A minibinder for Xaa-Pro aminopeptidase

The surface we are covering, on Xaa-Pro aminopeptidase from Bacillota, is a group of helices beside an exposed strand. Our 66-residue binder rests its helices on the target's, pairs with that strand and extends a tail beyond it. All structures and binding outcomes here are computed, not measured.

Target: MFDVPHYIVEAIKTIALSVSNATNIMIGEVGVRRINTVDEIRHYEYGQVLAASNMLRTLDSLQIGKTEIEMASILESEGQRNNVVTIFSTGKRFAKANLYPSMKKMILGDAISMTVGYKGGLSSRTGYLVSDKNQLSETESDYIEKVAAPYFNAVRTWLENIHVGMSGKELYSIIDWCLPKKIYRWSLNPGHLAADEEWLCSPIYKDSNESLESGMILQIDIIPSVEGYSKPCCENGILLANEQLRERIKNQDYEMWRRFETRRQYIKEKLGIELHEDVCPLSNMVAYYRPFLLDKGKALSIID

Starting binder, our first baseline: MSETEELLSKFQQAFSKARKNGGSGAALAKLLQEFSKYMDEDNEELYEKFMEFMNKRVKLTDVEPE

Co-folded model of the target and the binder:
């Protein structure tokens, strides 16, 4: 789990057999917490916006010589209780795991992992602390072509194809097709539900007959691992909303609906991603991905 | 030419057409699902060329967040 510290995931795996029955009751297909009302959506959109805003401020403030703790203070600056351990991990620390911040200073060429979350979801990004590919090691200089582009195509594919009524296995299969698990070795299911917790459950597993439903909030959480390269990450949340829910949102919170429409227009016009009509982006960072962290103003997009 | 080249051309054309005409995500999902039927070991060339087609369209561009 990228948004959960690795040592916690390993501890859960150690006792997983004793916990599995309770997990199914709380978060399975019949779990009570997977569908959100308009009021819950408003509350969770606020959390998604906070996470995205802090992530963008952090990305814009990245500077060689700053410590992980200095950067994390920007990332956590909202005063609301976080729903996940804040991650800021650089260089060899990131090579080992997604770690909480330390006194380590960032240096040119560091791979960096950053995560912040509030009720409703999280924002997570990785990248290299460089201005261009020439500042990467020779063996990593083709990062865009070998890792970031295939990954971003998977993010695009996820966003363009997810819709109400789709089964979890259908989305799983589409991601496995465009980013084969046997090659890219993503360790978790490609996406999961969020609520007060940043990770609730995933309906998107191999052979899942669970249906993606109106009122679900999902994180775009695809975690590939390509030997010799930093893991890419562009994670944020979206709402799935059928026509009925979209009409309820328009009537009960028109300003929130306008934010969804503005974000959808941006994603289409600037990033080149054709979202299904059921997809409502919960923040302005959805799909905004800056793989070279010092090249502030450059992001991946889809060009015809 | 080869069956692989013919299939690749058909899928590239269908994919571009679906996106150009403002196709829904559901239409693109169905297209990709049909393509996945050819994704066994015997169709590795088809996969690689289609992914090259898709990957060429990813560019690092001057874009600010919304």
């Amino acid at each position: 789990m990228f948004d959960v510290p690795h040592y916690i995931v390993e501890a859960i795996k150690t006792i997983a057999l004793s916990v599995s029955n309770a997990t199914n009751i709380m978060i399975g297909e019949v779990g009570v917490r997977r569908i959100n009302t308009v009021d819950e959506i408003r509350h969770y959109e606020y959390g998604q916006v906070l996470a995205a805003s802090n992530m963008l401020r952090t990305l814009d403030s990245l500077q060689i010589g700053k410590t992980e703790i200095e950067m994390a203070s920007i990332l956590e600056s909202e005063g609301q209780r976080n729903n996940v351990v804040t991650i800021f991990s650089t260089g060899k620390r990131f090579a080992k795991a997604n770690l909480y911040p330390s006194m380590k200073k960032m240096i040119l060429g560091d791979a960096i992992s950053m995560t912040v979350g509030y009720k409703g979801g999280l924002s997570s990004r990785t990248g290299y602390l460089v201005s261009d590919k020439n500042q990467l090691s020779e063996t990593e200089s083709d990062y865009i072509e070998k890792v970031a582009a295939p990954y971003f195509n998977a993010v695009r594919t996820w966003l363009e194809n997810i819709h109400v009524g789709m089964s979890g296995k259908e989305l799983y299969s589409i991601i496995d097709w465009c980013l084969p698990k046997k090659i890219y070795r993503w360790s978790l299911n490609p996406g999961h539900l969020a609520a007060d917790e940043e990770w609730l459950c995933s309906p998107i597993y191999k052979d899942s007959n669970e249906s993606l439903e109106s009122g679900m909030i999902l994180q775009i959480d695809i975690i590939p691992s390509v030997e010799g390269y930093s893991k890419p990450c562009c994670e944020n949340g979206i709402l799935l909303a059928n026509e009925q829910l979209r009409e309820r949102i328009k009537n009960q919170d028109y300003e929130m609906w306008r934010r969804f429409e503005t974000r959808r227009q941006y994603i289409k016009e600037k990033l080149g991603i054709e979202l299904h009509e059921d997809v409502c982006p919960l923040s302005n960072m959805v799909a905004y991905y800056r793989p070279f962290l010092l090249d502030k103003g450059k992001a991946l997009s889809i060009i015809d | 030419m080869s069956e692989t080249e013919e299939l690749l051309s058909k899928f590239q054309q269908a994919f571009s057409k679906a996106r150009k005409n403002g196709g829904s995500g559901a239409a693109l999902a169905k297209l990709l699902q049909e393509f996945s039927k050819y994704m066994d070991e015997d169709n590795e060339e088809l996969y690689e060329k289609f992914m090259e087609f898709m990957n060429k369209r990813v560019k690092l561009t001057d874009v600010e967040p919304e």

Begin with Y47F, R57H and K59R. Binder Y47 touches target W177 and P180, R57 and K59 touch target I303, and R57 salt-bridges target D304. Does this variant improve binding?

Prediction: No, it is neither better nor worse. H57 loses the salt bridge, but backbone pairing persists, which may matter more. The baseline stays.

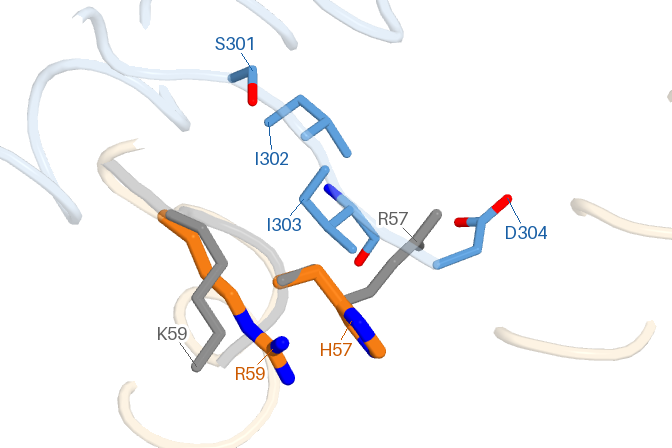
R57H and K59R beside target S301 to D304, with old side chains gray, new ones orange and target residues blue. The close-ups each come from a single predicted structure, whose polar contacts are dashed; some don't hold up in repeat predictions, and the text doesn't count them.

Take S36K, where serine lies against target W177. Does this variant bind less or more avidly?

Prediction: More avidly. Lysine touches the same tryptophan; perhaps its longer chain covers the ring better. K36 joins the baseline.

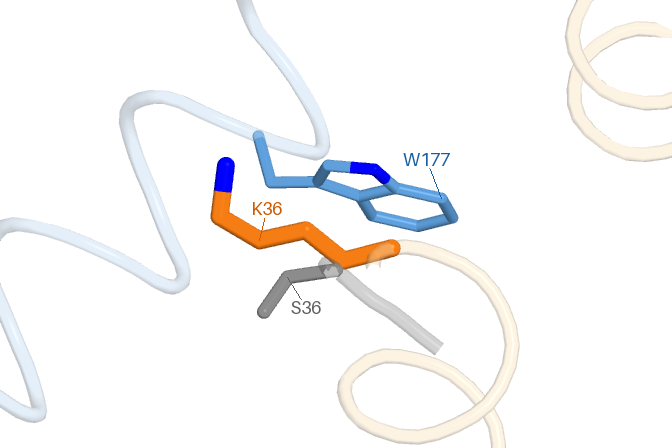
S36K beside target W177.

Consider K36R, E48N and N55D. K36 touches target W177, N55 touches target P150, and E48 has no lasting partner. Is this a stronger or weaker candidate?

Prediction: Neither, it seems. R36 and D55 hydrogen-bond to target S173 and N153 respectively, possibly just replacing bonds to water. We keep the baseline.

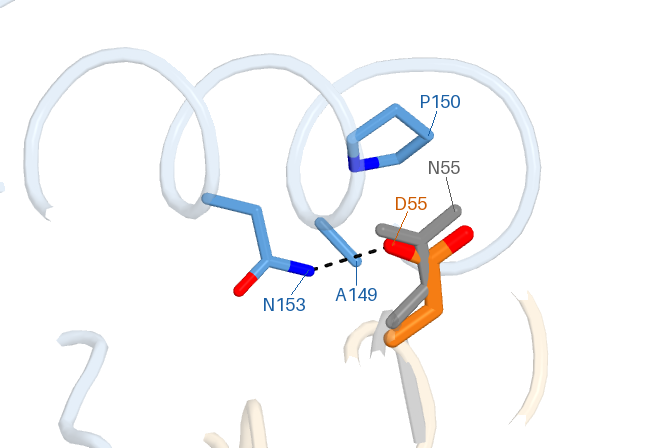
N55D beside target A149, P150 and N153.

Now try R19M, K30L and P65V. R19 bonds to target G272 and D304, K30 has no steady contact, and P65 rests on target L56 and Y288. Does complementarity improve?

Prediction: No, binding worsens. V65 gains neighbors, but M19 loses arginine's bonds, a plausible cost. We discard all three.

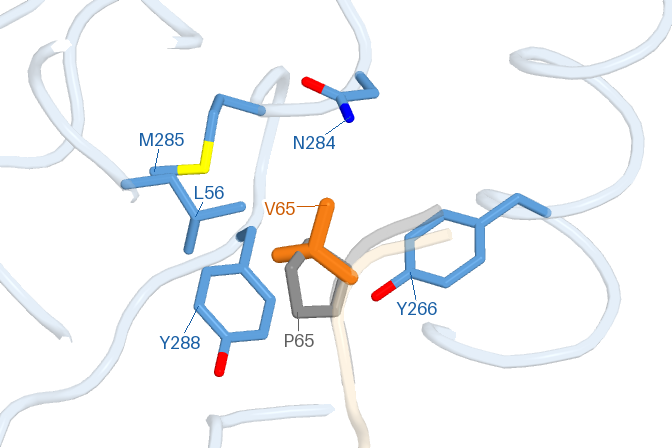
P65V among target L56, N284, M285 and Y288.

In G23R, R57L and E64F, the original residues respectively graze target E274, meet I303 and D304, and bond to Y266. With only these differences, would binding remain the same?

Prediction: Yes, about the same. L57 and F64 retain their backbone hydrogen bonds, which may explain the tolerance. The baseline stands.

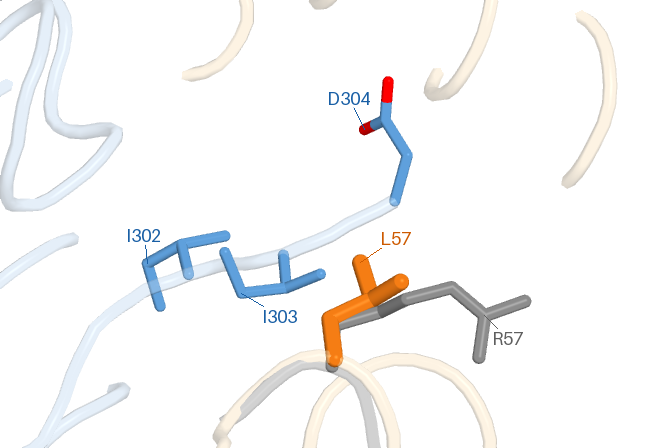
R57L beside target I302, I303 and D304.

Combine R19M, K36R and M54L. R19 holds target G272 and D304, K36 touches W177, and M54 brushes N153 and R156. Is this an improvement?

Prediction: No, a regression, which we drop. R36 still meets W177 and L54 still brushes N153, so suspicion falls on M19, which finds no stable partner.

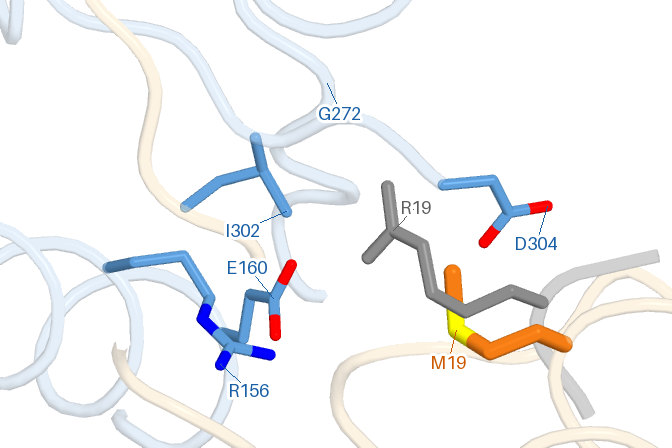
R19M near target R156, G272 and D304.

Suppose R19M comes with L31M and E64Q. R19 has the same partners, L31 has none, and E64's backbone bonds to target Y266. Does this variant bind less or more avidly?

Prediction: Less avidly. Q64 keeps its bond, but M19 only grazes D304, and binder V63 loses its bond to target Y288. Either loss could contribute; nothing carries forward.

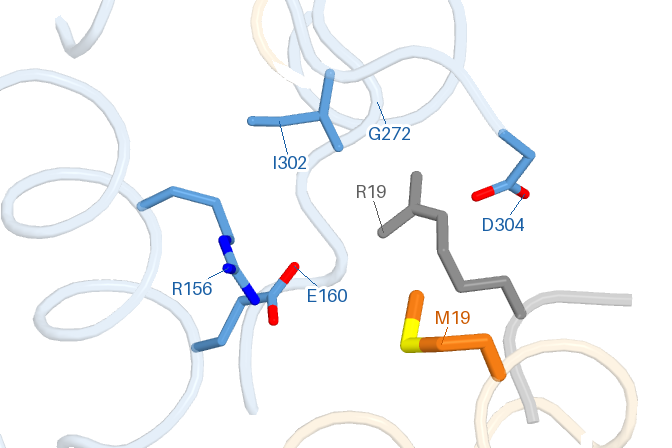
R19M near target E160, I302 and D304.

Take R19M alone, replacing an arginine that bonds to target G272 and D304 but sits near the like-charged R156. Is the candidate stronger or weaker?

Prediction: Weaker, it seems. Methionine settles against target E160, apparently too little to repay the lost polar bonds in this baseline. R19 stays.

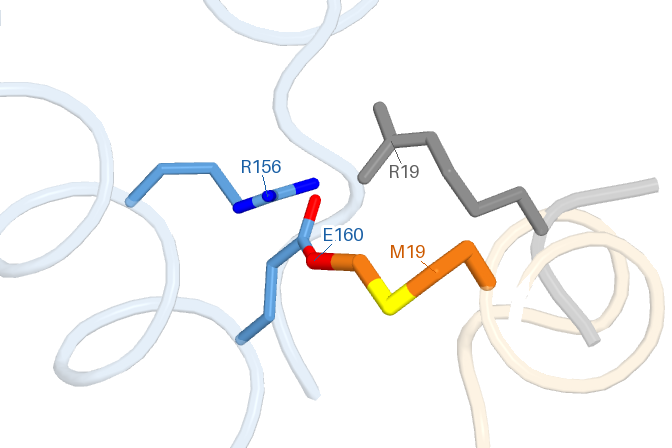
R19M near target R156 and E160, with the old binder overlaid on the new pose.

At the tail, E66Q replaces a glutamate touching target T262, Y266 and N284. Does it improve complementarity?

Prediction: No, binding is essentially unchanged. Glutamine lies against target R263, Y266 and N284, suggesting that the charge is dispensable. We retain E66.

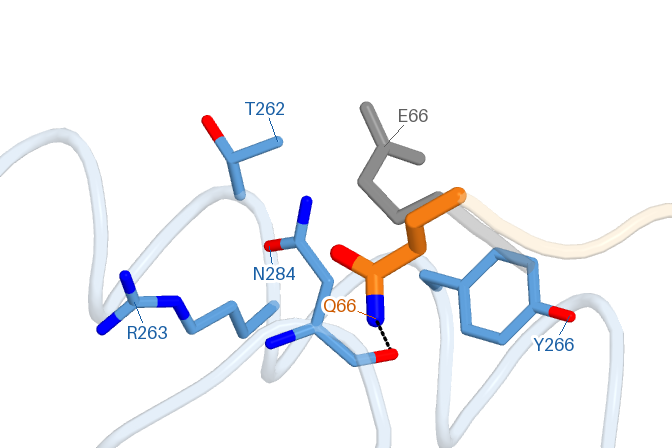
E66Q among target T262, R263, Y266 and N284.

Consider F15E, N55T and K59P. F15 skims target R156, N55 touches P150, and K59 pairs with S301. With only these substitutions, would binding remain the same?

Prediction: No, it would decrease. E15 salt-bridges R156, T55 shifts to target E145, and P59 still pairs. Proline may strain the strand, and several contacts with target W177 disappear. The baseline holds.

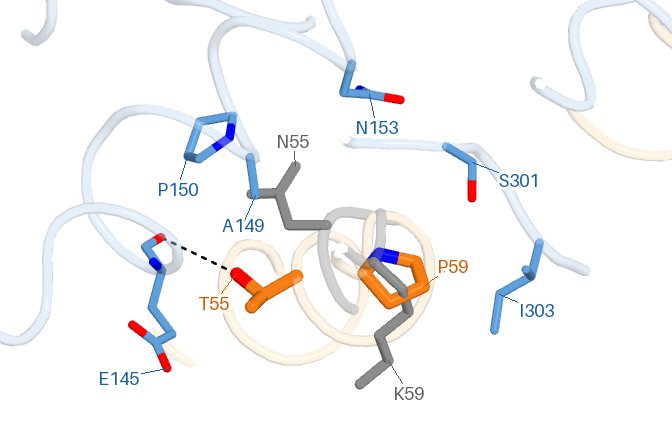
K59P and N55T near target E145, P150, S301 and I303.

Now take A29Q, V58I and T61H. A29 touches target N161, V58 nestles among A149, F152 and L300, and T61 bonds to A299 and S301. Does binding improve?

Prediction: No, it regresses, so we keep none. Q29 only skims N161, H61 loses a bond to A299, and I58 adds target N153. All three are larger, so crowding is possible.

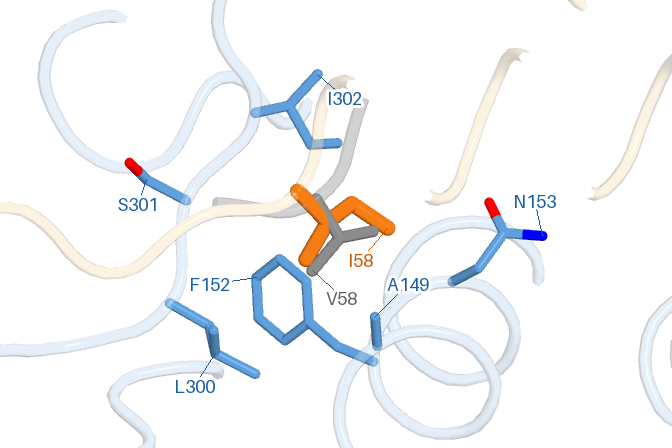
V58I among target A149, F152, N153 and L300.

Try G25A, V63E and E66S. G25 grazes target E160 and E274, while V63 and E66 lean on target Y266. Does this variant bind less or more avidly?

Prediction: Less avidly. A25 gains contacts, but E63 leaves Y266 for target K270, and S66 loses target T262. Poorer tail packing may be responsible. The baseline stays.

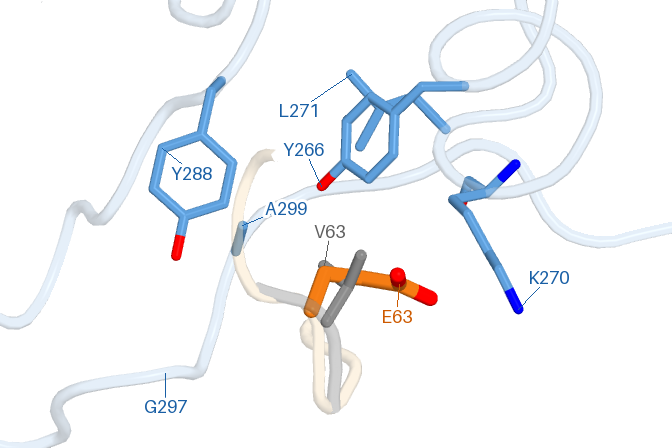
V63E near target Y266, K270, Y288 and G297.

Consider F15Y, L28N and M51R. F15 and L28 lightly touch target R156 and E160 respectively, and M51 meets target W177 and C178. Is this candidate stronger or weaker?

Prediction: Stronger, it seems. Y15 hydrogen-bonds to R156 and N28 to E160, while R51 lies along target C178 and P180. Polar groups plausibly suit the charged patch, though no substitution is isolated. All three enter the baseline.

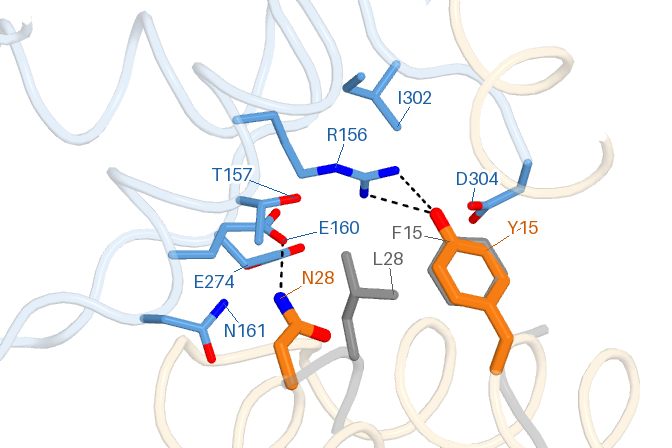
L28N and F15Y near target R156, T157 and E160.

Take R19M, F35L and T61S. R19 bonds to target G272 and D304, F35 has no lasting contact, and T61 meets target A299, S301 and I303. Does complementarity improve?

Prediction: Yes, binding improves, and we keep all three. M19 rests on D304, L35 reaches target C178, and S61 preserves strand pairing. Binder S24 gains hydrogen bonds to target R156 and E160. Since R19M alone hurt earlier, its effect may depend on its surroundings, or its companions may outweigh it.

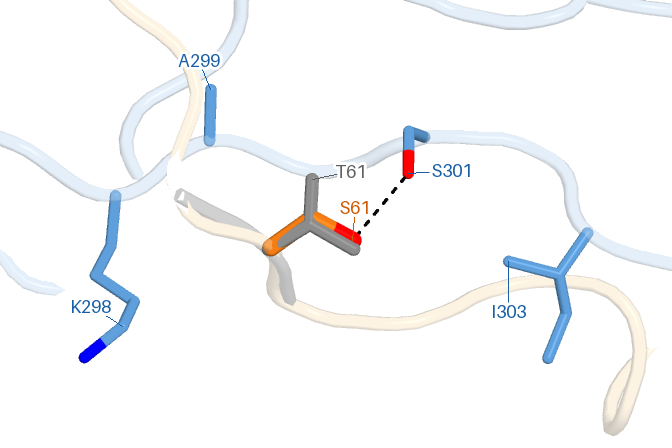
T61S beside target K298, A299, S301 and I303.

This variant is our best, predicted to bind far better than the start. It carries F15Y, R19M, L28N, F35L, S36K, M51R and T61S.

Final binder: MSETEELLSKFQQAYSKAMKNGGSGAANAKLLQELKKYMDEDNEELYEKFREFMNKRVKLSDVEPE

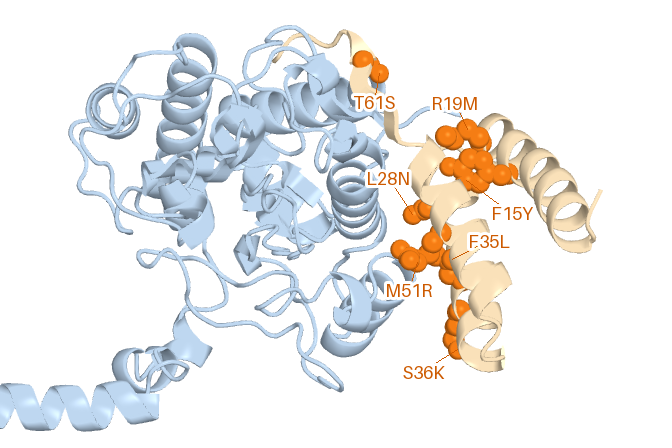
The final complex, with the target pale blue, the binder pale orange and substituted side chains as orange spheres.

What, then, does this target want? The predictions favor a binder whose residues 57 to 61 pair with the target's backbone from A299 to I303, with hydrophobic V58 and L60 against target F152, F292 and L300. Along the helices, they favor a long side chain such as lysine at binder position 36 over target W177. In combination, they also favor hydrogen-bonding residues at 15, 24 and 28 facing target R156, T157 and E160, with L35 and R51 covering target C178.

They lean against proline at binder position 59, extra bulk at 29, 58 and 61, and a negative charge at 63, although each appears only alongside other substitutions. They also disfavor giving up R19's bonds without gains elsewhere, and they do not reward new contacts automatically.